# Designing a minibinder against a DUF4019 domain

A single phenylalanine stood out at this site, the only aromatic residue among charged, polar and aliphatic neighbours. It belonged to our target, a DUF4019 domain-containing protein from Pseudomonadota.

The target sequence: MREIAALLLLLASTAASAQAYDGIPDRFFAFVARGQTEEAIDYLYSTNPWVDPKGDAVKNLKGELAKLNGLVGKYLFHELVVDQKAGARYAHLIYVVGYERQPLRFELKVYRPGEKWRLHGVSFDARLTEDVDKLANGRIAK

The 82-residue starting binder: SEIIDIFEEVAKRVGFDEDFIEFLKKKFKKQLKKRSKEEIRKAREFLEKLLEAVKESSGGSRLYYSLLKSFAEQFGMINYNQ

In silico complex, binder last:
Amino acid sequence: MREIAALLLLLASTAASAQAYDGIPDRFFAFVARGQTEEAIDYLYSTNPWVDPKGDAVKNLKGELAKLNGLVGKYLFHELVVDQKAGARYAHLIYVVGYERQPLRFELKVYRPGEKWRLHGVSFDARLTEDVDKLANGRIAK
Amino acid sequence: SEIIDIFEEVAKRVGFDEDFIEFLKKKFKKQLKKRSKEEIRKAREFLEKLLEAVKESSGGSRLYYSLLKSFAEQFGMINYNQ
């Protein structure tokens, strides 16, 4: 009886893959992986009606993302390394995004005020060493 | 242009502190004596591309600042211990 219940709980975890914040990160990185960097940023901001898609901030992000292939080589992979939730409706997602020359840190902030998730913020930089140092030191410092 | 001059121009444009730039230039000179011709060629290519990207930007780029800092770390210009 108890072993069957435990097995059924394990099997019940075969739910659909649609739970990753309405597919926002997966679709964004699909554009990035194809070299469609302008479309990647346009997609993110299409989820948030409160942000001007023609504003200077969006334009700057497009320019920066477009320059990455020349600066650090081609995209190779991405991996989620932090999913920091604040309740059920807000999260900070930090990715290691592998490029030929070096990895980068991408952060997606996502918010669900009603039924759908939307982009709250996006940033990318080369500060992975700082983040990894904090985690390693936190484990040592106890 | 000398590779160190390229580094300095990028550093100024991305907003490194002037005293920090002078410290890094001294470390860069020391590292250049240790590095192979191929390593120096790749470093110059990166710095030239970064300078071009920074010149095309409106300034205040967190990305370009962090890329230059990452370059300095990888090229031995910044010690890991703070």

Every structure and outcome here came from prediction, and no affinity was measured. Each mutant was compared with the best design up to that point, which we called the parent sequence.

## 1. Binder positions 46, 61 and 62

We began with phenylalanine 46 to lysine, serine 61 to arginine and arginine 62 to lysine. These residues had, respectively, packed against target Leu71 and Arg101, hydrogen-bonded to Glu64 and paired with Asp125. The mutant's predicted grip loosened, and the parent sequence stayed. The salt bridge survived, but the packing and hydrogen bond did not, and either loss could have mattered.

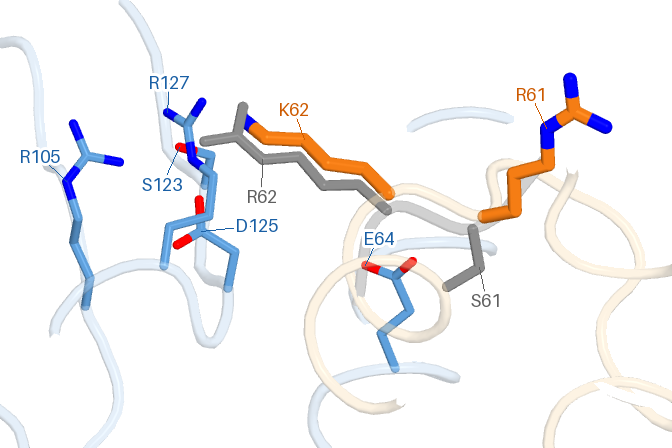
Arginine 62 to lysine and serine 61 to arginine near target Glu64 and Asp125, with old side chains gray, new ones orange and target residues blue. These views use one predicted model apiece and draw its polar contacts as dashes; only those that persist from model to model count as bonds in the text.

## 2. Binder positions 42, 49 and 56

Next came lysine 42 to aspartate, lysine 49 to glutamine and glutamate 56 to aspartate. The first had no lasting contact, the second grazed target Gly70 and Leu71, and the third paired with Lys67. The computed result was no net effect, so none was kept. Binder Gln49 rested on target Gly70, and the shorter acid still reached target Lys67.

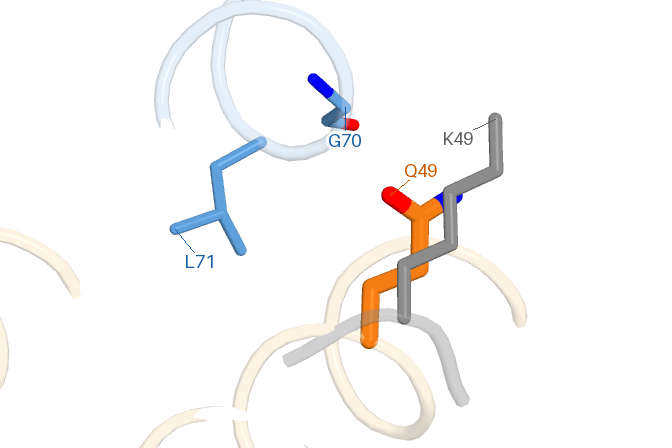
Lysine 49 to glutamine beside target Gly70 and Leu71.

## 3. Binder position 57

Here we changed serine 57 to histidine, at a loop position with no stable contact. Basically, this pushed predicted binding sharply upward, and the mutant became the parent sequence. The ring lay against target Asn60 and Glu64, probably covering surface that serine was too small to reach. Binder Ser58 now hydrogen-bonded to target Asn60 through backbone, and binder Lys49 settled against target Gly70.

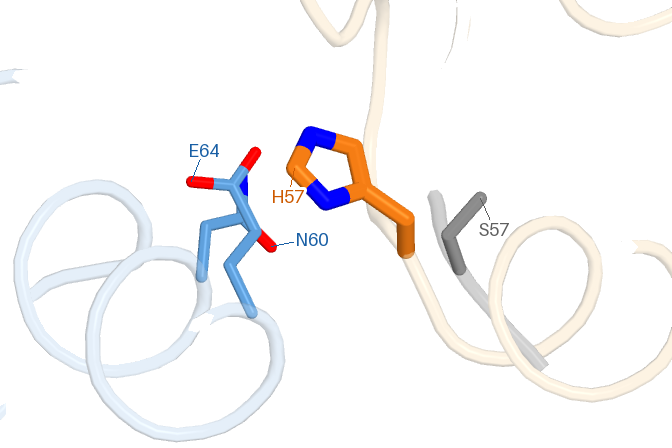
Serine 57 to histidine beside target Asn60 and Glu64.

## 4. Binder positions 52, 53 and 74

This mutant combined glutamate 52 to arginine, alanine 53 to proline and glutamine 74 to arginine. The first two had brushed and packed against target Lys67, respectively, and the third had brushed Gln102. Its modelled grip loosened greatly, and we discarded it. Binder Arg74 hydrogen-bonded to target Gln102 but sat near the like-charged Arg101. Proline may also have distorted its helix, as packing on target Gly70 and Leu71 diminished.

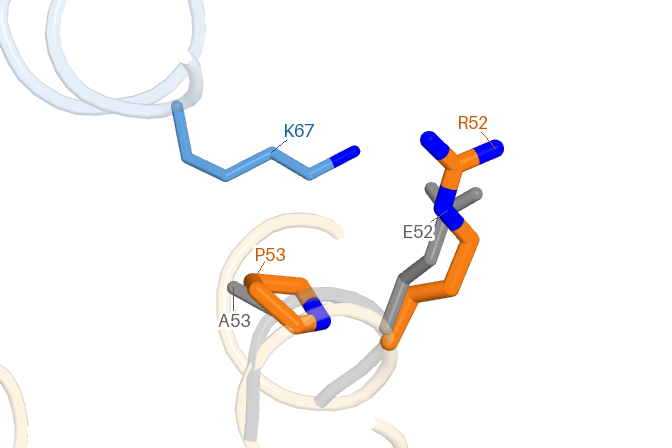
Alanine 53 to proline and glutamate 52 to arginine near target Lys67.

## 5. Binder positions 62, 67 and 69

We tried arginine 62 to asparagine, leucine 67 to phenylalanine and lysine 69 to serine. The original residues had touched target Asp125, Ala126 and Glu130, respectively. Severe impairment followed in the prediction, and the parent sequence remained. The new ring reached widely, including to target Leu68, Leu71, Val72 and Leu104, but the salt bridges to Asp125 and Glu130 vanished. Those losses, or crowding by the ring, may have outweighed the packing.

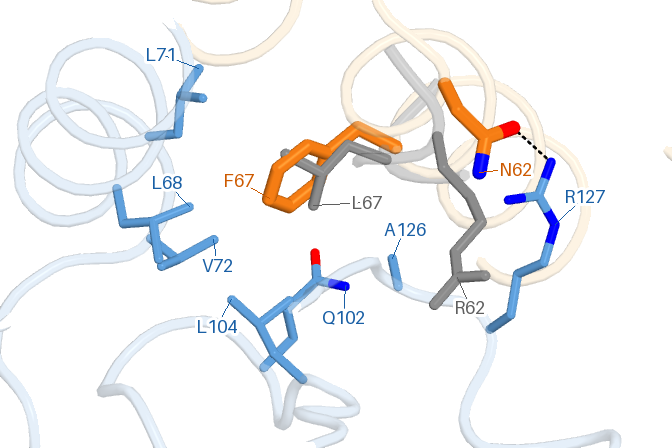
Leucine 67 to phenylalanine and arginine 62 to asparagine, with target Leu68, Leu71, Val72, Leu104 and Arg127.

## 6. Binder positions 50, 56 and 64

The replacements were leucine 50 to phenylalanine, glutamate 56 to glutamine and tyrosine 64 to phenylalanine. The leucine and tyrosine had packed against target Leu71, and the glutamate had paired with Lys67. Together they pushed expected binding downward and were dropped. Both rings still met Leu71, so one plausible cost was the salt bridge that neutral glutamine could not form.

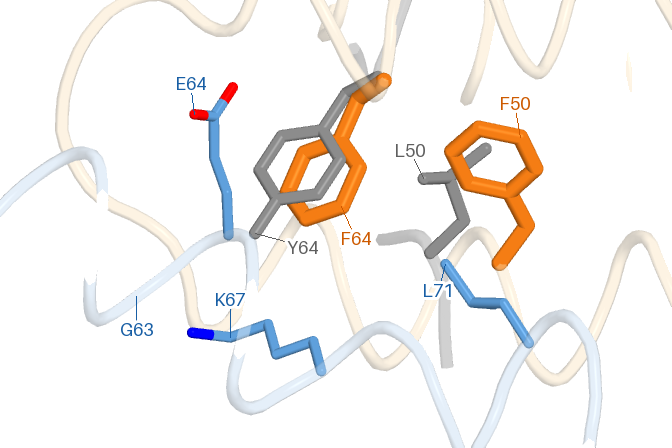
Tyrosine 64 to phenylalanine and leucine 50 to phenylalanine near target Glu64, Lys67 and Leu71.

## 7. Binder position 22

We changed glutamate 22 to glutamine, on the second helix and out of contact with the target. The predicted grip neither tightened nor loosened, and glutamate stayed. Glutamine found no partner either, which probably explained the indifference.

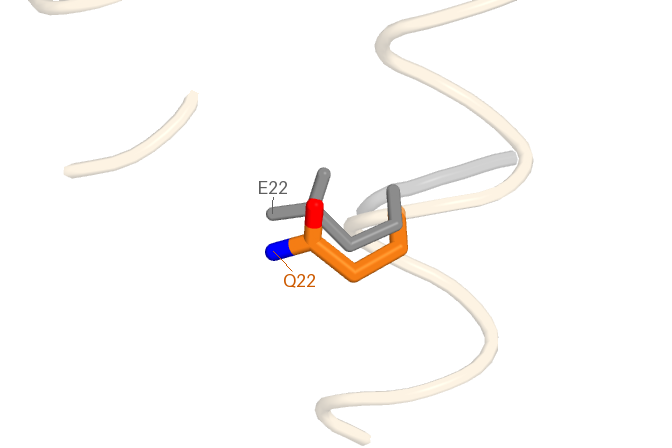
Glutamate 22 to glutamine, with no target residue close enough to draw.

## 8. Binder positions 60, 62 and 69

This mutant carried glycine 60 to proline, arginine 62 to lysine and lysine 69 to arginine. The glycine had no steady partner, while the others had formed salt bridges to target Asp125 and Glu130. The computed effect was enhancement, giving us a new parent sequence. The contacts did not explain it, since both bridges faded. Proline may have stiffened the loop, or lysine eased repulsion from target Arg105 and Arg127, but neither was tested alone.

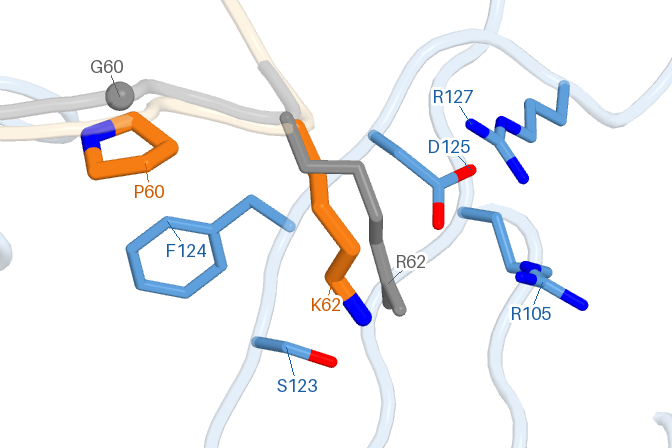
Arginine 62 to lysine and glycine 60 to proline, with target Arg105, Asp125 and Arg127.

## 9. Binder positions 61, 63 and 65

Next were serine 61 to histidine, leucine 63 to aspartate and tyrosine 65 to isoleucine. The serine had hydrogen-bonded to target Glu64, the leucine had nestled among Glu64, Leu68, Phe124 and Asp125, and the tyrosine had no lasting partner. Predicted binding fell steeply, and we rejected the set. No reliable binding arrangement emerged. A carboxylate in a greasy pocket flanked by acids was the likeliest cause.

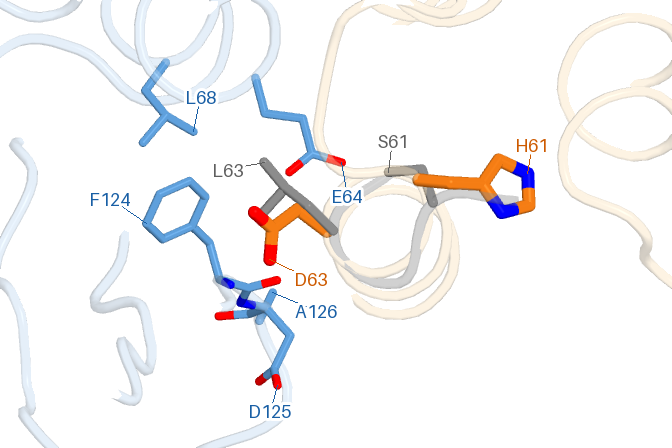
Leucine 63 to aspartate and serine 61 to histidine, laid onto the parent's pose near target Glu64, Leu68, Phe124 and Asp125.

## 10. Binder positions 19, 58 and 73

We combined aspartate 19 to lysine, serine 58 to lysine and glutamate 73 to isoleucine. Only the serine had held the target, through a backbone hydrogen bond to Asn60. The modelled grip tightened, and this became the parent sequence. Binder Lys58 kept that bond and paired with target Asp56. Binder Ile73 packed on target Glu130, replacing an acid that may have repelled it, while position 19 still touched nothing. The gain could not be assigned to one replacement.

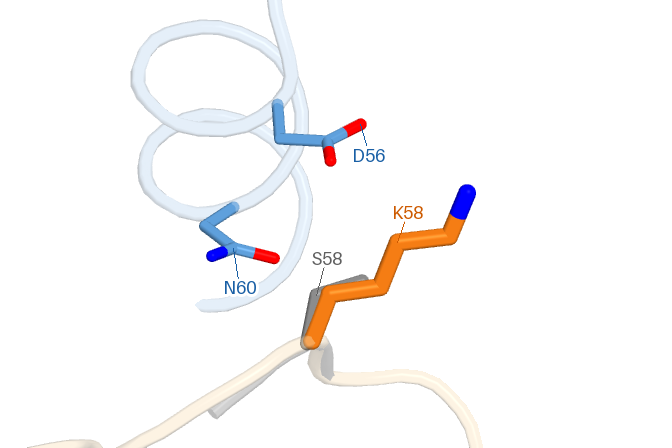
Serine 58 to lysine beside target Asp56 and Asn60.

## 11. Binder position 63

We made leucine 63 to arginine alone, in the pocket by target Leu68 and Phe124. What followed was a large predicted impairment, so leucine stayed. The mutant could not be placed on the target with confidence. Despite the neighbouring acids, a long charged side chain apparently did not suit this hydrophobic space.

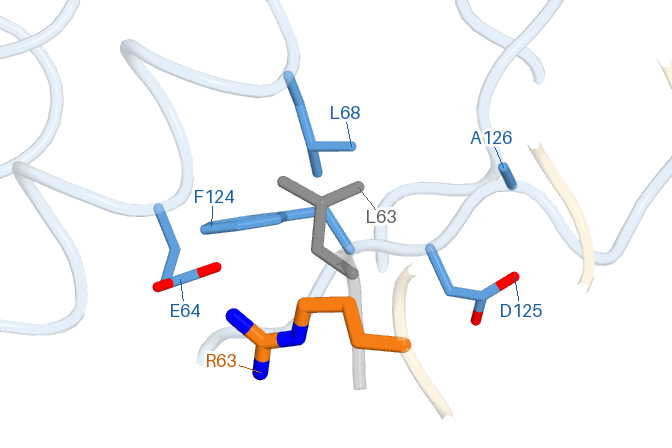
Leucine 63 to arginine among target Glu64, Leu68, Phe124 and Asp125.

## 12. Binder positions 19, 57 and 69

These replacements were lysine 19 to aspartate, histidine 57 to serine and arginine 69 to lysine. The lysine had no partner, the histidine had covered target Asn60 and Glu64, and the arginine had paired with Glu130. Basically, they pushed computed binding downward, and we kept none. The bridge to Glu130 persisted, although binder Tyr80 let go of target Asn137. Serine only grazed target Asn60, and given the third mutant, losing the ring probably mattered.

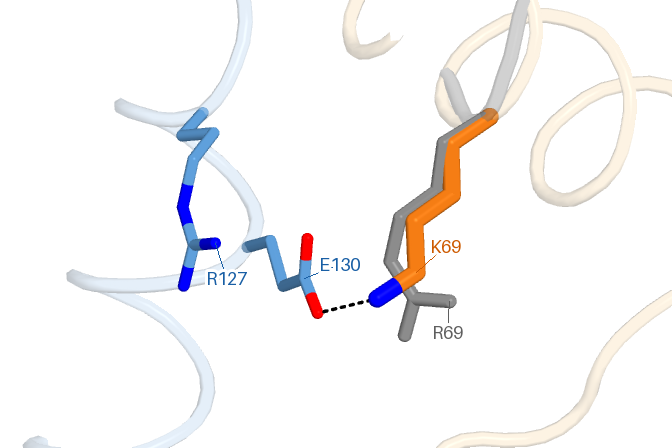
Arginine 69 to lysine near target Arg127 and Glu130.

## 13. Binder positions 50, 52 and 67

We tried leucine 50 to valine, glutamate 52 to lysine and leucine 67 to isoleucine. The leucines had packed on target Leu71 and Ala126, and the glutamate had skimmed Lys67. The expected grip loosened, leaving the parent sequence in place. Both beta-branched residues made only glancing contact, and binder Lys52 put a positive charge beside target Lys67. Any of these could have contributed.

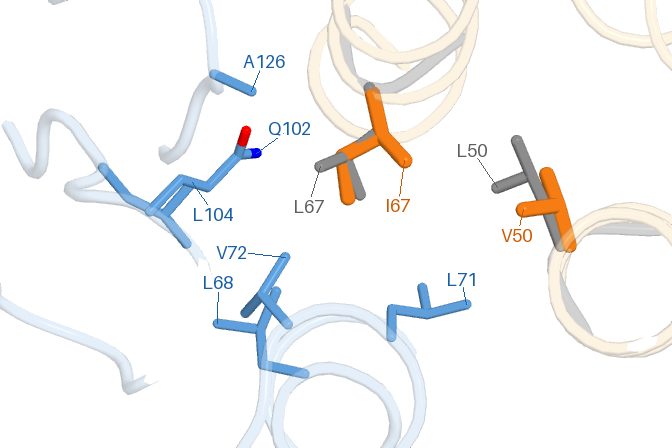
Leucine 67 to isoleucine and leucine 50 to valine near target Leu68, Leu71 and Ala126.

## 14. Binder position 63

Here the sole replacement was leucine 63 to alanine, where leucine had touched target Glu64, Leu68, Phe124 and Asp125. The prediction was impairment, and we retained leucine. Alanine still met Glu64 and Phe124 but lost the other two. Leaving the pocket underfilled seemed to cost less than putting a charge in it.

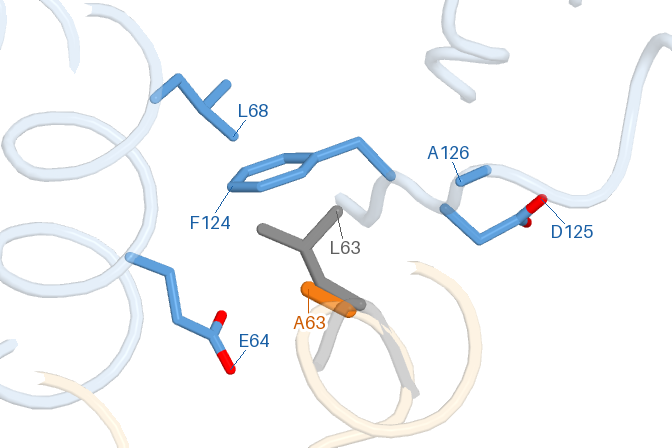
Leucine 63 to alanine among target Glu64, Leu68, Phe124 and Asp125.

## 15. Binder positions 56, 58 and 63

We joined glutamate 56 to aspartate and lysine 58 to glutamine with leucine 63 to alanine. The first two had paired with target Lys67 and Asp56, and the leucine had filled the pocket. Predicted binding went downward, and the set was dropped. Both salt bridges disappeared, but alanine had been unfavorable by itself, so their share was unclear.

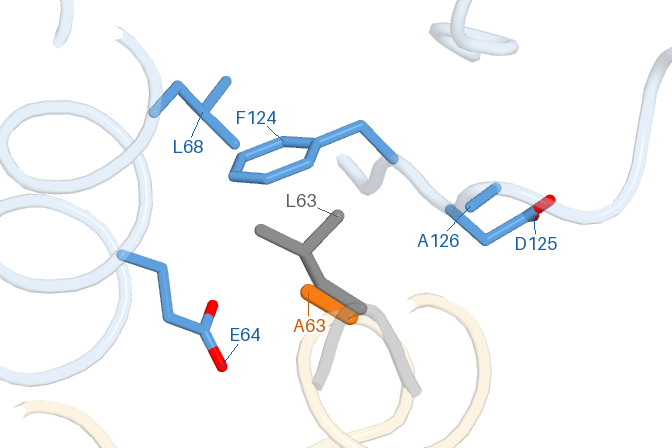
Leucine 63 to alanine in this mutant, beside target Leu68 and Phe124.

## 16. Binder positions 56, 61 and 67

This mutant had glutamate 56 to alanine, serine 61 to threonine and leucine 67 to glutamine. The original residues had engaged target Lys67, Glu64 and Ala126, respectively. Its computed grip loosened drastically, and the parent sequence stood. No trustworthy complex was obtained. Removing a salt bridge while placing an amide beside hydrophobic residues may have been responsible.

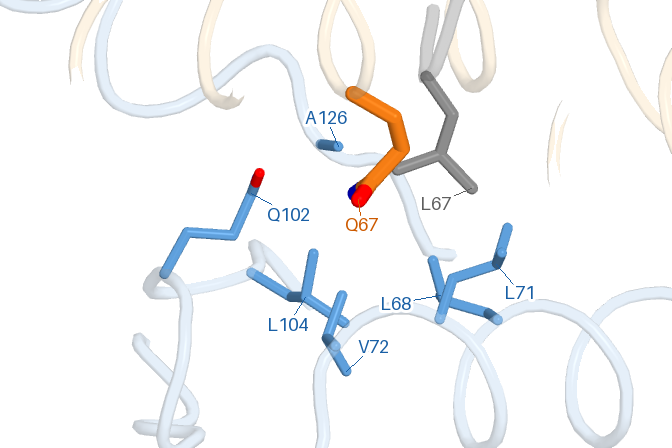
Leucine 67 to glutamine near target Leu68, Leu71, Val72, Leu104 and Ala126.

## What the target wanted

The best design was the tenth mutant, which also carried the replacements from the third and eighth. It had a confidently modelled interface and was predicted to bind far better than the starting binder.

Its sequence: SEIIDIFEEVAKRVGFDEKFIEFLKKKFKKQLKKRSKEEIRKAREFLEKLLEAVKEHKGPSKLYYSLLRSFAIQFGMINYNQ

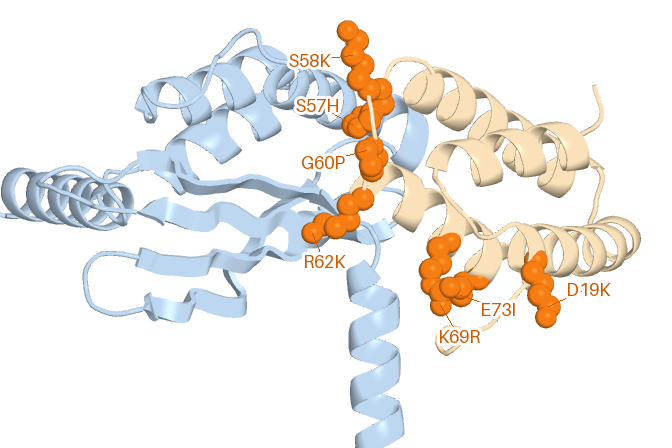
The final complex, with the target pale blue, the binder pale orange and side chains that differ from the start as orange spheres.

The clearest preferences in the predictions were for binder Leu63 against target Leu68 and Phe124, and binder His57 over target Asn60 and Glu64. Both were tested by single replacements.

With less certainty, the predictions favored keeping binder Phe46, Leu50 and Tyr64 on target Leu71, Leu67 on target Ala126, and a small Ser61 hydrogen-bonded to target Glu64. Around that core they favored complementary charges, with binder Glu56, Lys58, Lys62 and Arg69 facing target Lys67, Asp56, Asp125 and Glu130, respectively. Binder Pro60 and Ile73 also belonged to improved mutants, though never alone.

Above all, the predictions argued against charging or shrinking binder position 63. They also disfavored mutants that replaced binder Leu67, put proline at helical position 53, or brought new positive charges near target Lys67 or Arg101, although each of those changes came with others.